# Fitting a helical minibinder to an Aspergillus Ecp2 domain protein

A surface that mixes hydrocarbon, aromatic rings and charges poses an awkward problem: a binder must cover the oily parts while finding partners for any polar groups it buries. Here the surface belonged to an Ecp2 effector protein domain-containing protein from Aspergillus, and the sequence used may represent just one domain.

Target sequence: MRLILASVLVALAGHPVAAYKNWDFYLFKPGCNPDDVDLGLYLYHTIGTRAQPCTRIDNQDFNLTEVDSLSWKSPVAERAQFDLCMFEDGECSMRVVDEVRNQWDICHKYIGWKGYKVVPIGAPCV

Starting minibinder, 77 residues: QPPSPDEQINMLMSELIKAAEDLIKALGPANTRRLREALRRARRVGPTQLFEPLAREAMVYQAKYDARMRRLGRLPQ

Predicted starting complex, target first:
Amino acid sequence: MRLILASVLVALAGHPVAAYKNWDFYLFKPGCNPDDVDLGLYLYHTIGTRAQPCTRIDNQDFNLTEVDSLSWKSPVAERAQFDLCMFEDGECSMRVVDEVRNQWDICHKYIGWKGYKVVPIGAPCV
Amino acid sequence: QPPSPDEQINMLMSELIKAAEDLIKALGPANTRRLREALRRARRVGPTQLFEPLAREAMVYQAKYDARMRRLGRLPQ
Repeated sequence: MRLILASVLVALAGHPVAAYKNWDFYLFKPGCNPDDVDLGLYLYHTIGTRAQPCTRIDNQDFNLTEVDSLSWKSPVAERAQFDLCMFEDGECSMRVVDEVRNQWDICHKYIGWKGYKVVPIGAPCV
Repeated sequence: QPPSPDEQINMLMSELIKAAEDLIKALGPANTRRLREALRRARRVGPTQLFEPLAREAMVYQAKYDARMRRLGRLPQ
């Protein structure tokens, strides 16, 4: 942990100004407030720099019954670069049941899906 | 394909975000207000330069956490 913090400061000292380009995905327990997100509510938090193939959430260290909402950022509100596709199954082989397209969505209701993909903006989920 | 220099920086920012969140969980949201605010600003606005204040706040709270763990006998003095 301390090595990561020191590494960040060293990297920033030598790096020109750049945009943070990561997409960012949370799953939350109940209580998500879009005006003041309590990040202590997260059950799952993943961040990436590229499109991501199917990732299941039914094999994580939490029960899906604890999940109430999600938040998706990609990466800045004015210029999304990735979309989120959510599938009923953990293999992303069945129906797409939810999506977040061309926007941030904070405290988006979790409806019981089990797998997700991160696709380039506007790309099909399948 | 190996990450570009920009991707490497963004991956480090991602690790910083996760470290800050781990501290918020460990110390409690009521005790980490400045860290939570720095995290919120860096992630909302996007430029990597806002991650330097976040890293500095995280180092402060990491030191507080470490001191607590030493008092509890969970880390060397």

All structures and binding effects described here were calculated, and only experiments could confirm them. Each variant carried one mutation in the binder and was compared with the parent sequence, meaning the best design up to that point.

## 1. Glu52 to Ile

Glu52 lay in the binder's third helix. Its contacts were unknown, because the starting design could not be placed reliably on the target.

The mutation was predicted to strengthen binding, and the variant became the parent sequence. A defined complex emerged, with Ile52 against the target's helical Leu9 and Leu12. Burying a carboxylate beside leucines is costly, so a branched hydrocarbon probably suited this patch better.

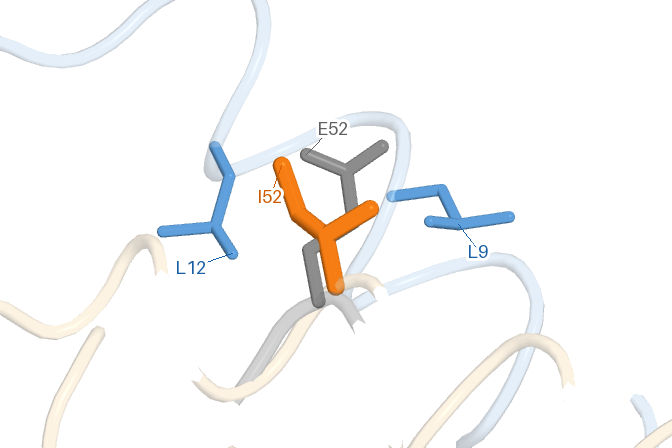
Glu52 to Ile near target Leu9 and Leu12, with the old side chain in gray, the new one in orange and target residues in blue. In every panel, a dashed line is a polar contact in that particular model; the text goes by what most predictions agree on, which may be fewer bonds.

## 2. Lys18 to Arg

Lys18, in the binder's first helix, only grazed the target's strand residues His45 and Thr46.

The arginine variant ranked lower and had no dependable placement. The positive charge was conserved, so the shape or hydration of the guanidinium group may have mattered, though such faint contacts explain little.

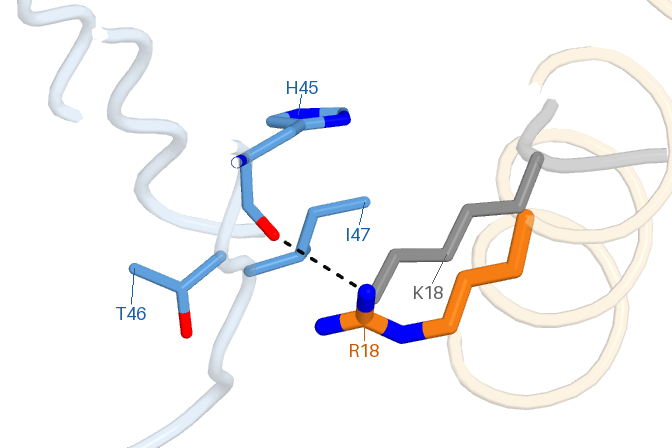
Lys18 to Arg beside target His45, Thr46 and Ile47.

## 3. Met13 to Gly

Met13 extended from the binder's first helix onto target Val8, Leu12 and Tyr20.

Glycine was disfavored by the calculation, and the binding arrangement became uncertain. Removing the side chain probably left a gap in a hydrophobic cluster, and glycine's flexibility may also have loosened the helix.

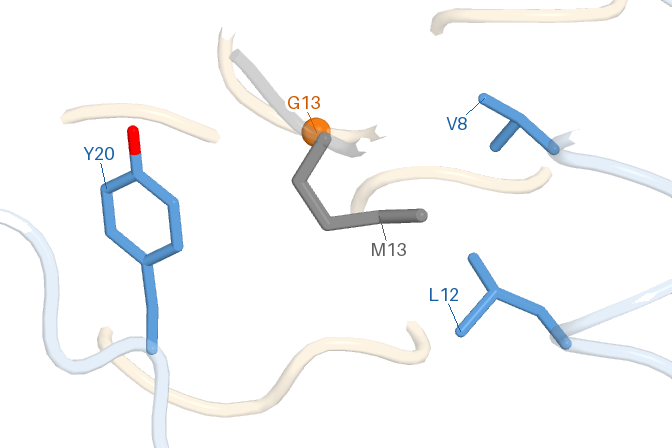
Met13 to Gly with target Val8, Leu12 and Tyr20.

## 4. Glu7 to Val

Glu7, early in the binder's first helix, lay against a target loop, hydrogen bonding to Thr49 and forming a salt bridge with Arg50.

The ranking hardly moved, and the parent sequence was retained. Val7 made no lasting contact, and several nearby interactions disappeared. However, binder Ile9 reached target Leu12, Ser14 hydrogen bonded to target Tyr20, and Lys18 settled against target His45. These gains may have offset the losses, or the salt bridge may have contributed little.

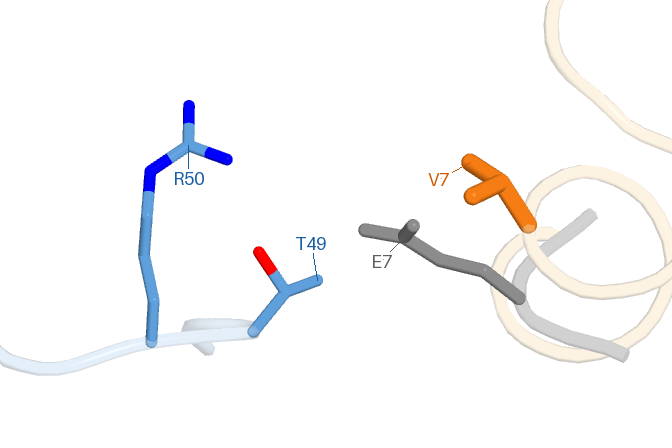
Glu7 to Val next to target Thr49 and Arg50.

## 5. Arg43 to Glu

From the binder's second helix, Arg43 formed a salt bridge with target Asp24 and lay along target Tyr26, to which it hydrogen bonded. It also sat near the like-charged target Lys73.

Reversing the charge was predicted to weaken binding, and no convincing complex remained. Glutamate would probably repel Asp24 and give up the interactions with Tyr26, costs that any attraction to Lys73 apparently could not repay.

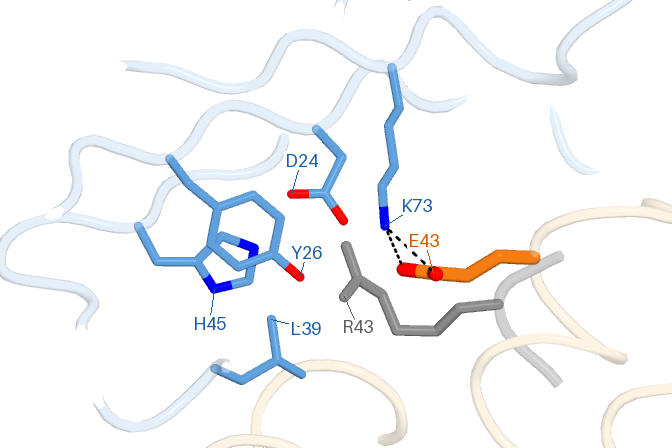
Arg43 to Glu among target Asp24, Tyr26, His45 and Lys73.

## 6. Pro3 to Tyr

Pro3, in the binder's N-terminal loop, just brushed target Arg50.

Tyrosine ranked higher and was carried into the parent sequence. It rested against Arg50, plausibly because an aromatic ring offers a broad face to an arginine side chain. Binder Pro2 gained a backbone hydrogen bond to Arg50, and Asp66 a salt bridge with target Arg2, while binder Asp6, Glu7 and Ser14 each lost a hydrogen bond.

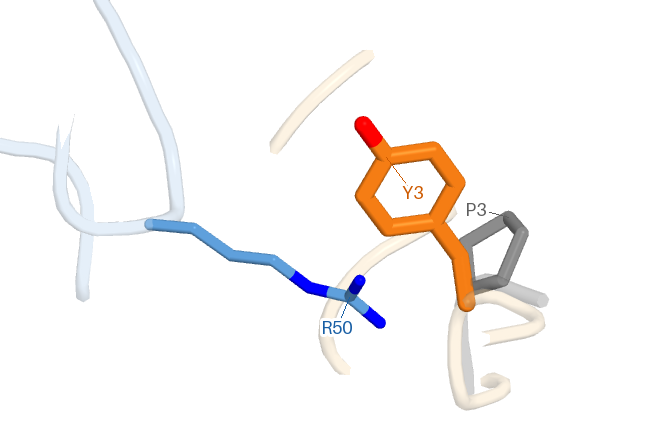
Pro3 to Tyr beside target Arg50.

## 7. Lys25 to Arg

Lys25, late in the binder's first helix, leaned on target Tyr42.

The calculation disfavored arginine. Arg25 kept that contact and added hydrogen bonds to both the side chain and backbone of Tyr42, so the contacts did not explain the decline. Extra hydrogen bonds need not help when they merely replace bonds to water.

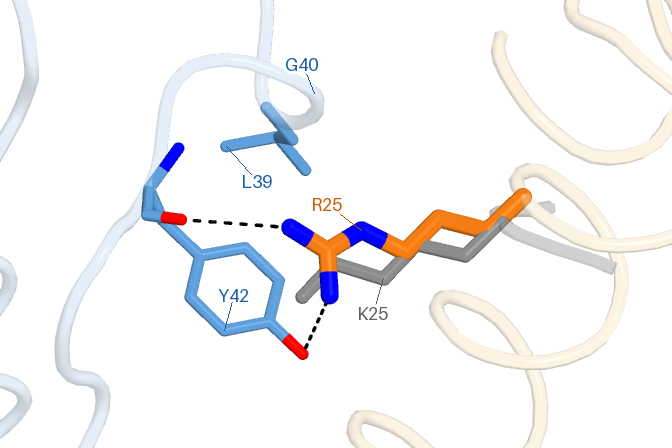
Lys25 to Arg near target Leu39, Gly40 and Tyr42.

## 8. Arg36 to Asp

Arg36, in the binder's second helix, had no persistent partner on the target.

This variant ranked far lower. Asp36 likewise found no partner, but binder Lys18 lost its hydrogen bond to the target's His45 backbone, and Glu21 lost its packing against target Tyr42 and His45. New hydrogen bonds from binder Ser14 and Arg40 did not compensate. Repulsion from the target's own nearby Asp36 was one possible cause, since charges act without touching.

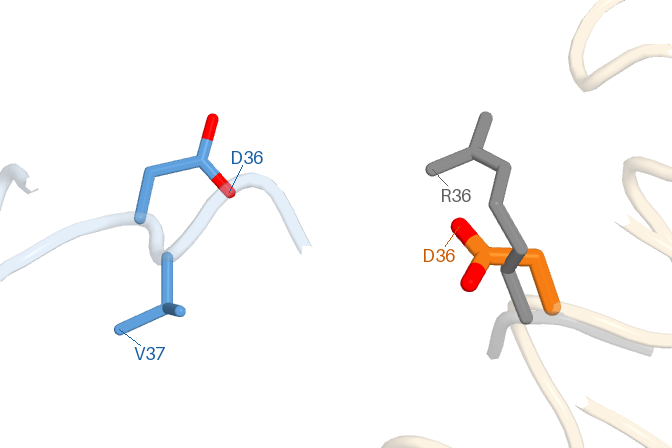
Binder Arg36 to Asp with the target's Asp36 and Val37.

## 9. Tyr65 to Phe

Tyr65, in the binder's third helix, made only glancing contact with target Arg2.

Removing its hydroxyl left predicted binding essentially unchanged, and the parent sequence kept tyrosine. Phe65 stayed mostly clear of the target, and binder Gln62 slipped away from target Arg2 and Leu5. This edge of the interface seemed to depend little on the hydroxyl.

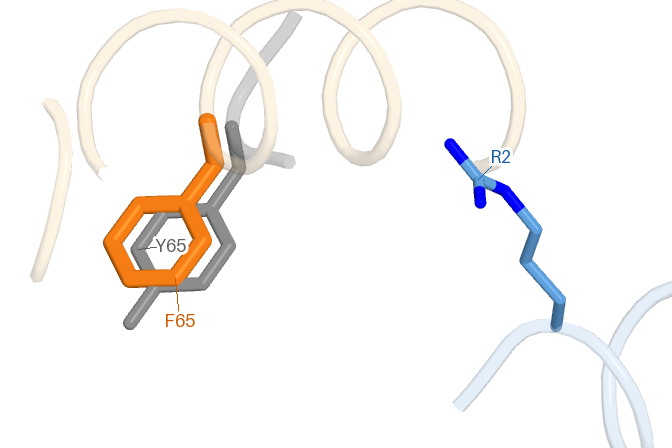
Tyr65 to Phe near target Arg2.

## 10. Lys18 to Tyr

In the current parent sequence, binder Lys18 hydrogen bonded to the backbone of target His45 and touched target Ile47.

Tyrosine was favored by the calculation and joined the parent sequence. Tyr18 spread across target His45, Thr46 and Ile47 and hydrogen bonded to the Ile47 backbone. A rigid ring with a polar tip probably covered this strand better than the flexible, charged lysine or arginine. Elsewhere, binder Tyr3 reached target Thr49 and Met13 gained contact with target Leu12, although Arg40 lost a salt bridge with target Asp36.

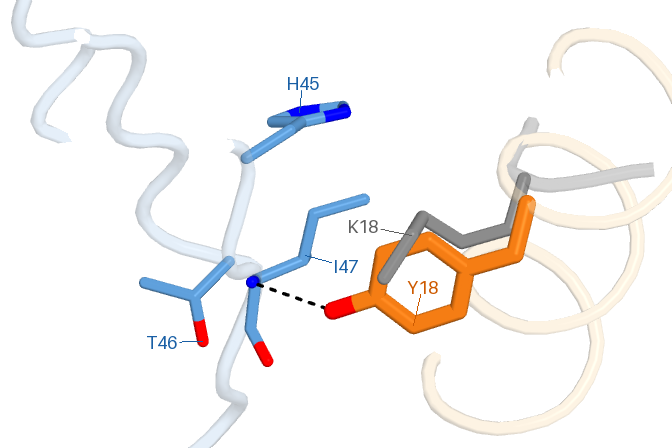
Lys18 to Tyr alongside target His45, Thr46 and Ile47.

## 11. Gly46 to Arg

Gly46, in the loop between the binder's second and third helices, shared a backbone-to-backbone hydrogen bond with target Tyr20.

Arginine was predicted to weaken binding sharply, and the binder could no longer be positioned with confidence. So close an approach of two backbones may have left no room for a large side chain, or the turn may have required a conformation that glycine adopts most easily.

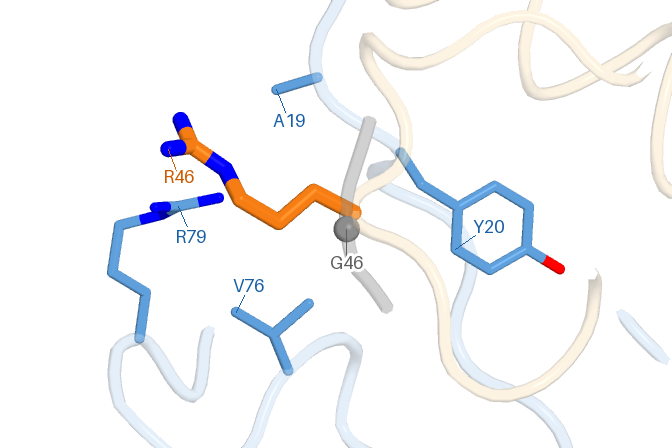
Gly46 to Arg, overlaid on the parent's pose, with target Ala19, Tyr20, Val76 and Arg79.

## 12. Glu21 to Asp

Glu21, in the binder's first helix, hydrogen bonded to target Tyr26 and His45 while nestling against target Tyr42 and His45.

The shorter acid ranked lower. Asp21 preserved both hydrogen bonds and the Tyr42 contact but no longer lay against His45. Binder Ile17 gained contact with target Tyr20, while Arg43 lost its backbone hydrogen bond to target Lys73. Glutamate's extra methylene probably let it reach its partners without disturbing their surroundings.

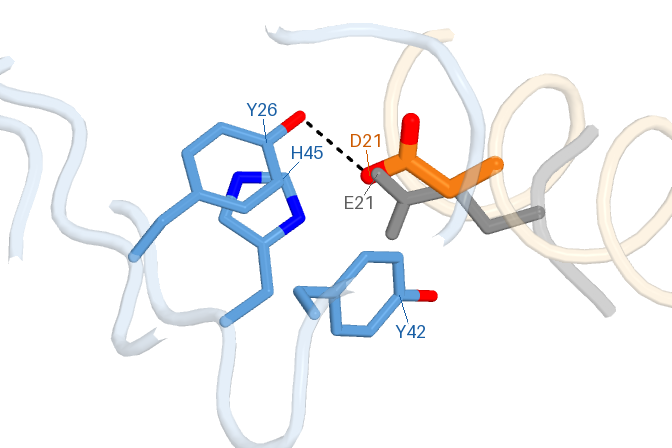
Glu21 to Asp among target Tyr26, Tyr42 and His45.

## 13. Leu39 to Ile

The binder's Leu39, in its second helix, met the target residue that is also numbered Leu39.

Isoleucine was disfavored by the calculation. It maintained that contact, but the hydrogen bond from binder Arg43's backbone to target Lys73 disappeared. Branching closer to the backbone may have nudged the helix, even though size and hydrophobicity were conserved.

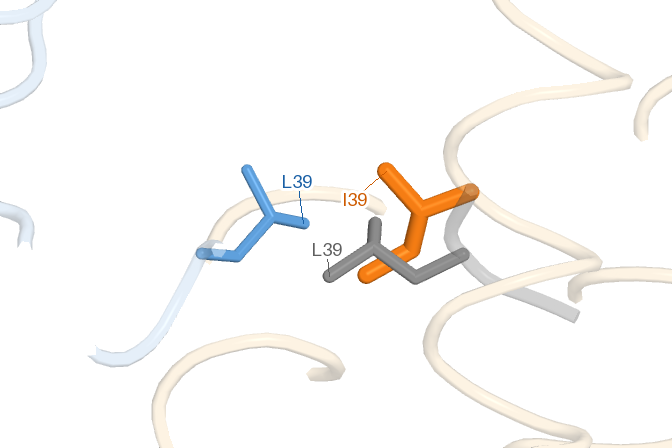
Binder Leu39 to Ile opposite the target's Leu39.

## 14. Tyr3 to Pro

Tyr3, in the binder's N-terminal loop, now covered target Thr49 and Arg50.

Restoring the original proline was predicted to weaken binding. Pro3 scarcely reached Arg50, and binder Pro2 lost its backbone hydrogen bond to that residue, although Glu7 recovered its bond to target Thr49. The reversal supported the idea that the aromatic ring helped hold the binder's tail against this loop.

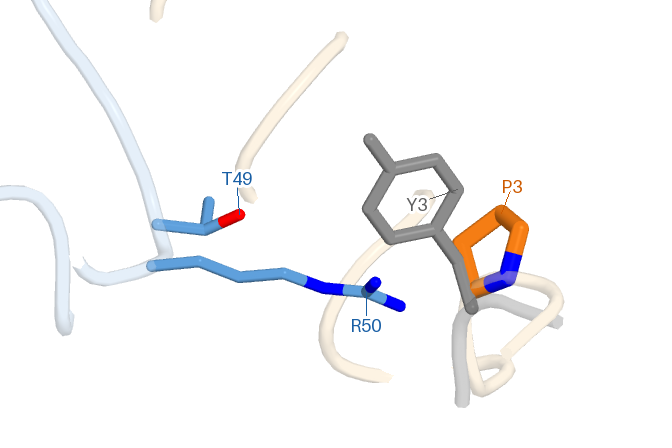
Tyr3 to Pro beside target Thr49 and Arg50.

## 15. Asp6 to Tyr

Asp6, near the beginning of the binder's first helix, formed a salt bridge with target Lys21.

The tyrosine variant fell far down the ranking and yielded no trustworthy complex. The mutation removed the lysine's charge partner and introduced a bulky ring near the target loop. Either change could have been responsible.

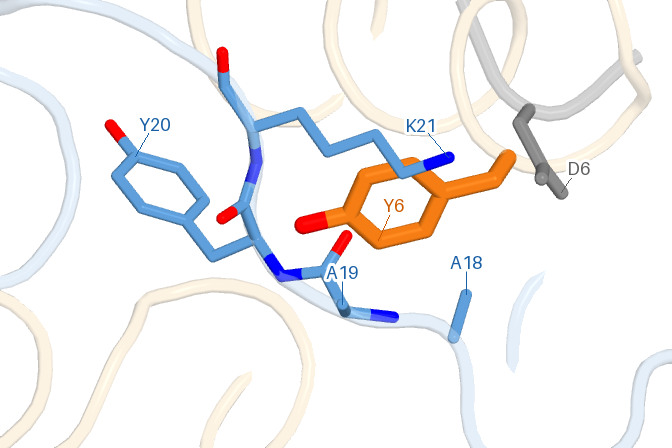
Asp6 to Tyr, overlaid on the parent's pose, with target Ala18, Ala19, Tyr20 and Lys21.

## 16. Ile17 to Ala

Ile17, midway along the binder's first helix, pressed against target Ile47.

Predicted binding was much weaker with alanine, and the binder's placement became unreliable. Because alanine is well suited to helices, the likelier cause was missing hydrophobic bulk: a methyl group could not fill the space beside Ile47.

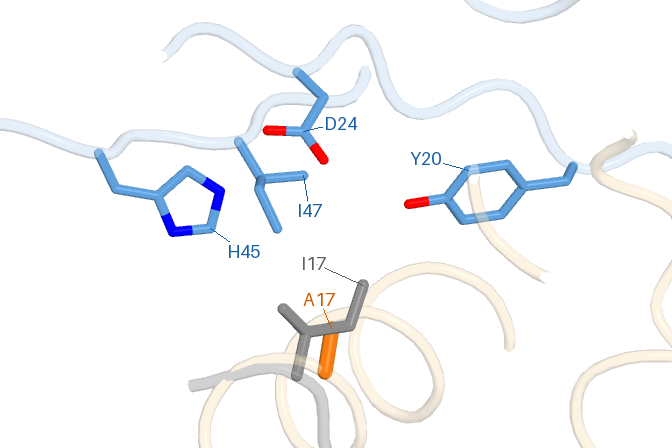
Ile17 to Ala with target Tyr20, Asp24, His45 and Ile47.

## 17. Phe51 to Leu

Phe51, in the binder's third helix, set its ring against target Tyr20.

Leucine ranked lower, making only a faint contact with target Leu12. Backbone hydrogen bonds from binder Gly46 to target Tyr20 and from Thr48 to target Ala18 vanished, as did Gln49's contact with target Val17. The aromatic pairing probably braced this whole stretch against the target loop.

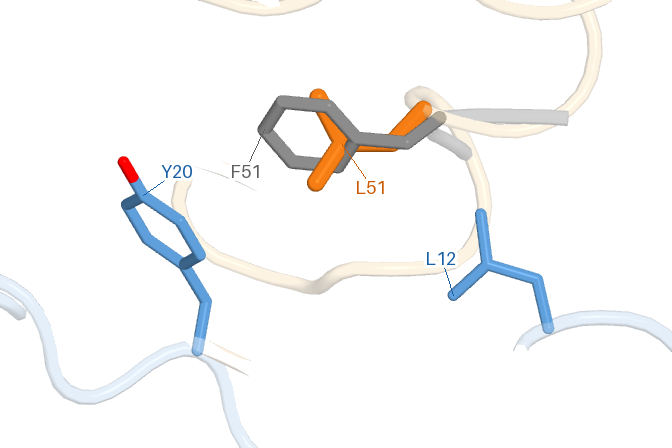
Phe51 to Leu near target Leu12 and Tyr20.

## 18. Asn10 to Gln

Asn10, in the binder's first helix, fitted against target Tyr20, Lys21 and Asn22. It hydrogen bonded to the backbones of target Ala19 and Lys21, while its own backbone bonded to Asn22.

The calculation disfavored the longer amide. Gln10 retained the hydrogen bonds but lost its packing against Asn22. Binder Met13 lost contact with target Leu12, and Ile52 with target Leu9, which Met59 now touched. The added length may have pushed the neighboring hydrophobic surfaces out of register.

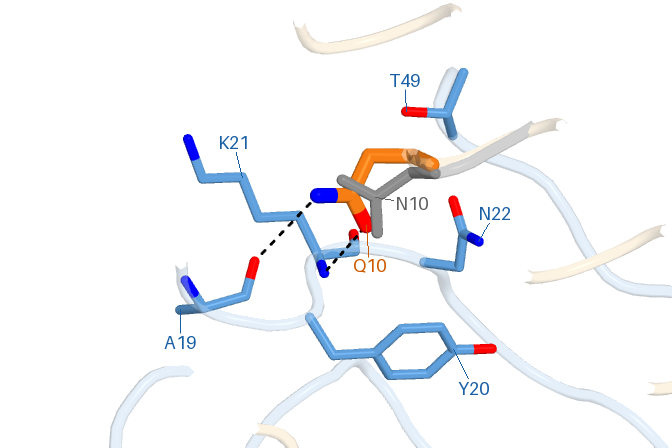
Asn10 to Gln with target Ala19, Tyr20, Lys21 and Asn22.

## 19. Gln49 to Arg

Gln49, near the start of the binder's third helix, rested on target Val17.

Arginine was predicted to weaken binding. It merely skimmed target Pro16 and Val17, and binder Gly46 lost its backbone hydrogen bond to target Tyr20, although Met59 gained contact with target Leu9. A long, charged side chain probably gained little from this nonpolar stretch.

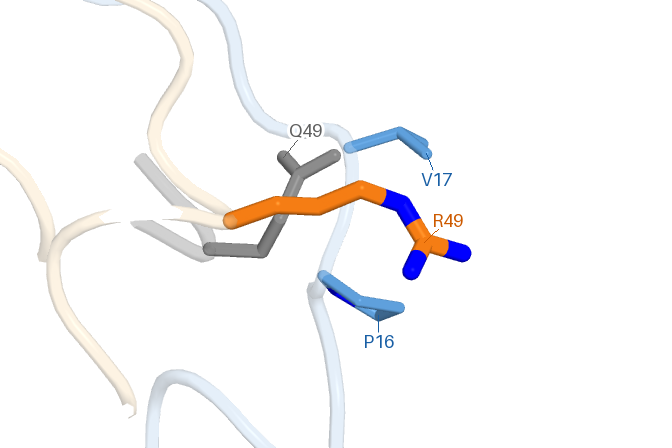
Gln49 to Arg beside target Pro16 and Val17.

## The resulting design

The best design was variant 10, which combined Glu52 to Ile, Pro3 to Tyr and Lys18 to Tyr. It ranked far higher than the starting sequence, and its interface was predicted with confidence.

Final sequence: QPYSPDEQINMLMSELIYAAEDLIKALGPANTRRLREALRRARRVGPTQLFIPLAREAMVYQAKYDARMRRLGRLPQ

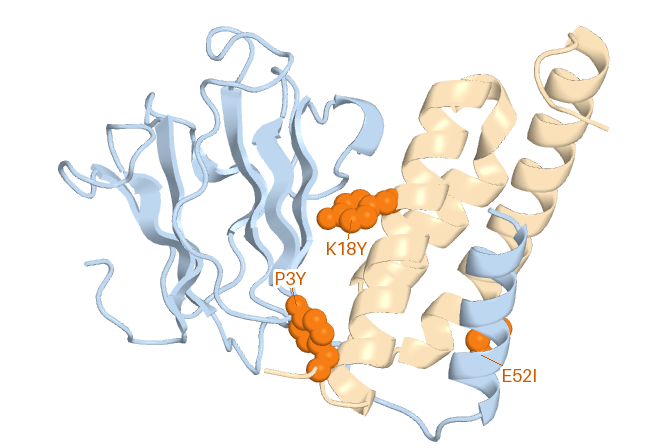
The final complex, with the target in pale blue, the binder in pale orange and side chains that differ from the start as orange spheres.

## What this target wants from a binder

The predictions favored substantial hydrophobic side chains against the target's nonpolar surface: binder Ile52 on Leu9 and Leu12, Met13 on Val8, Leu12 and Tyr20, and Ile17 on Ile47. Aromatic rings were preferred at binder position 51 against target Tyr20, at 18 along the His45 to Ile47 strand, and at 3 against Thr49 and Arg50.

Among polar contacts, the calculation favored binder Asp6 opposite target Lys21, Arg43 opposite target Asp24 and Tyr26, Asn10 along the target's Ala19 to Asn22 loop, and Glu21 reaching target Tyr26 and His45. Gly46 was preferred where the backbones met. Binder positions 7 and 65 tolerated the one mutation tried at each.

The predictions argued against shrinking the hydrophobic anchors, placing acids at binder positions 36 or 43, introducing bulk at 6 or 46, and using arginine at 18, 25 or 49. Even conservative mutations at 10, 21 and 39 ranked lower, suggesting that side-chain length and branching mattered as well as chemical class.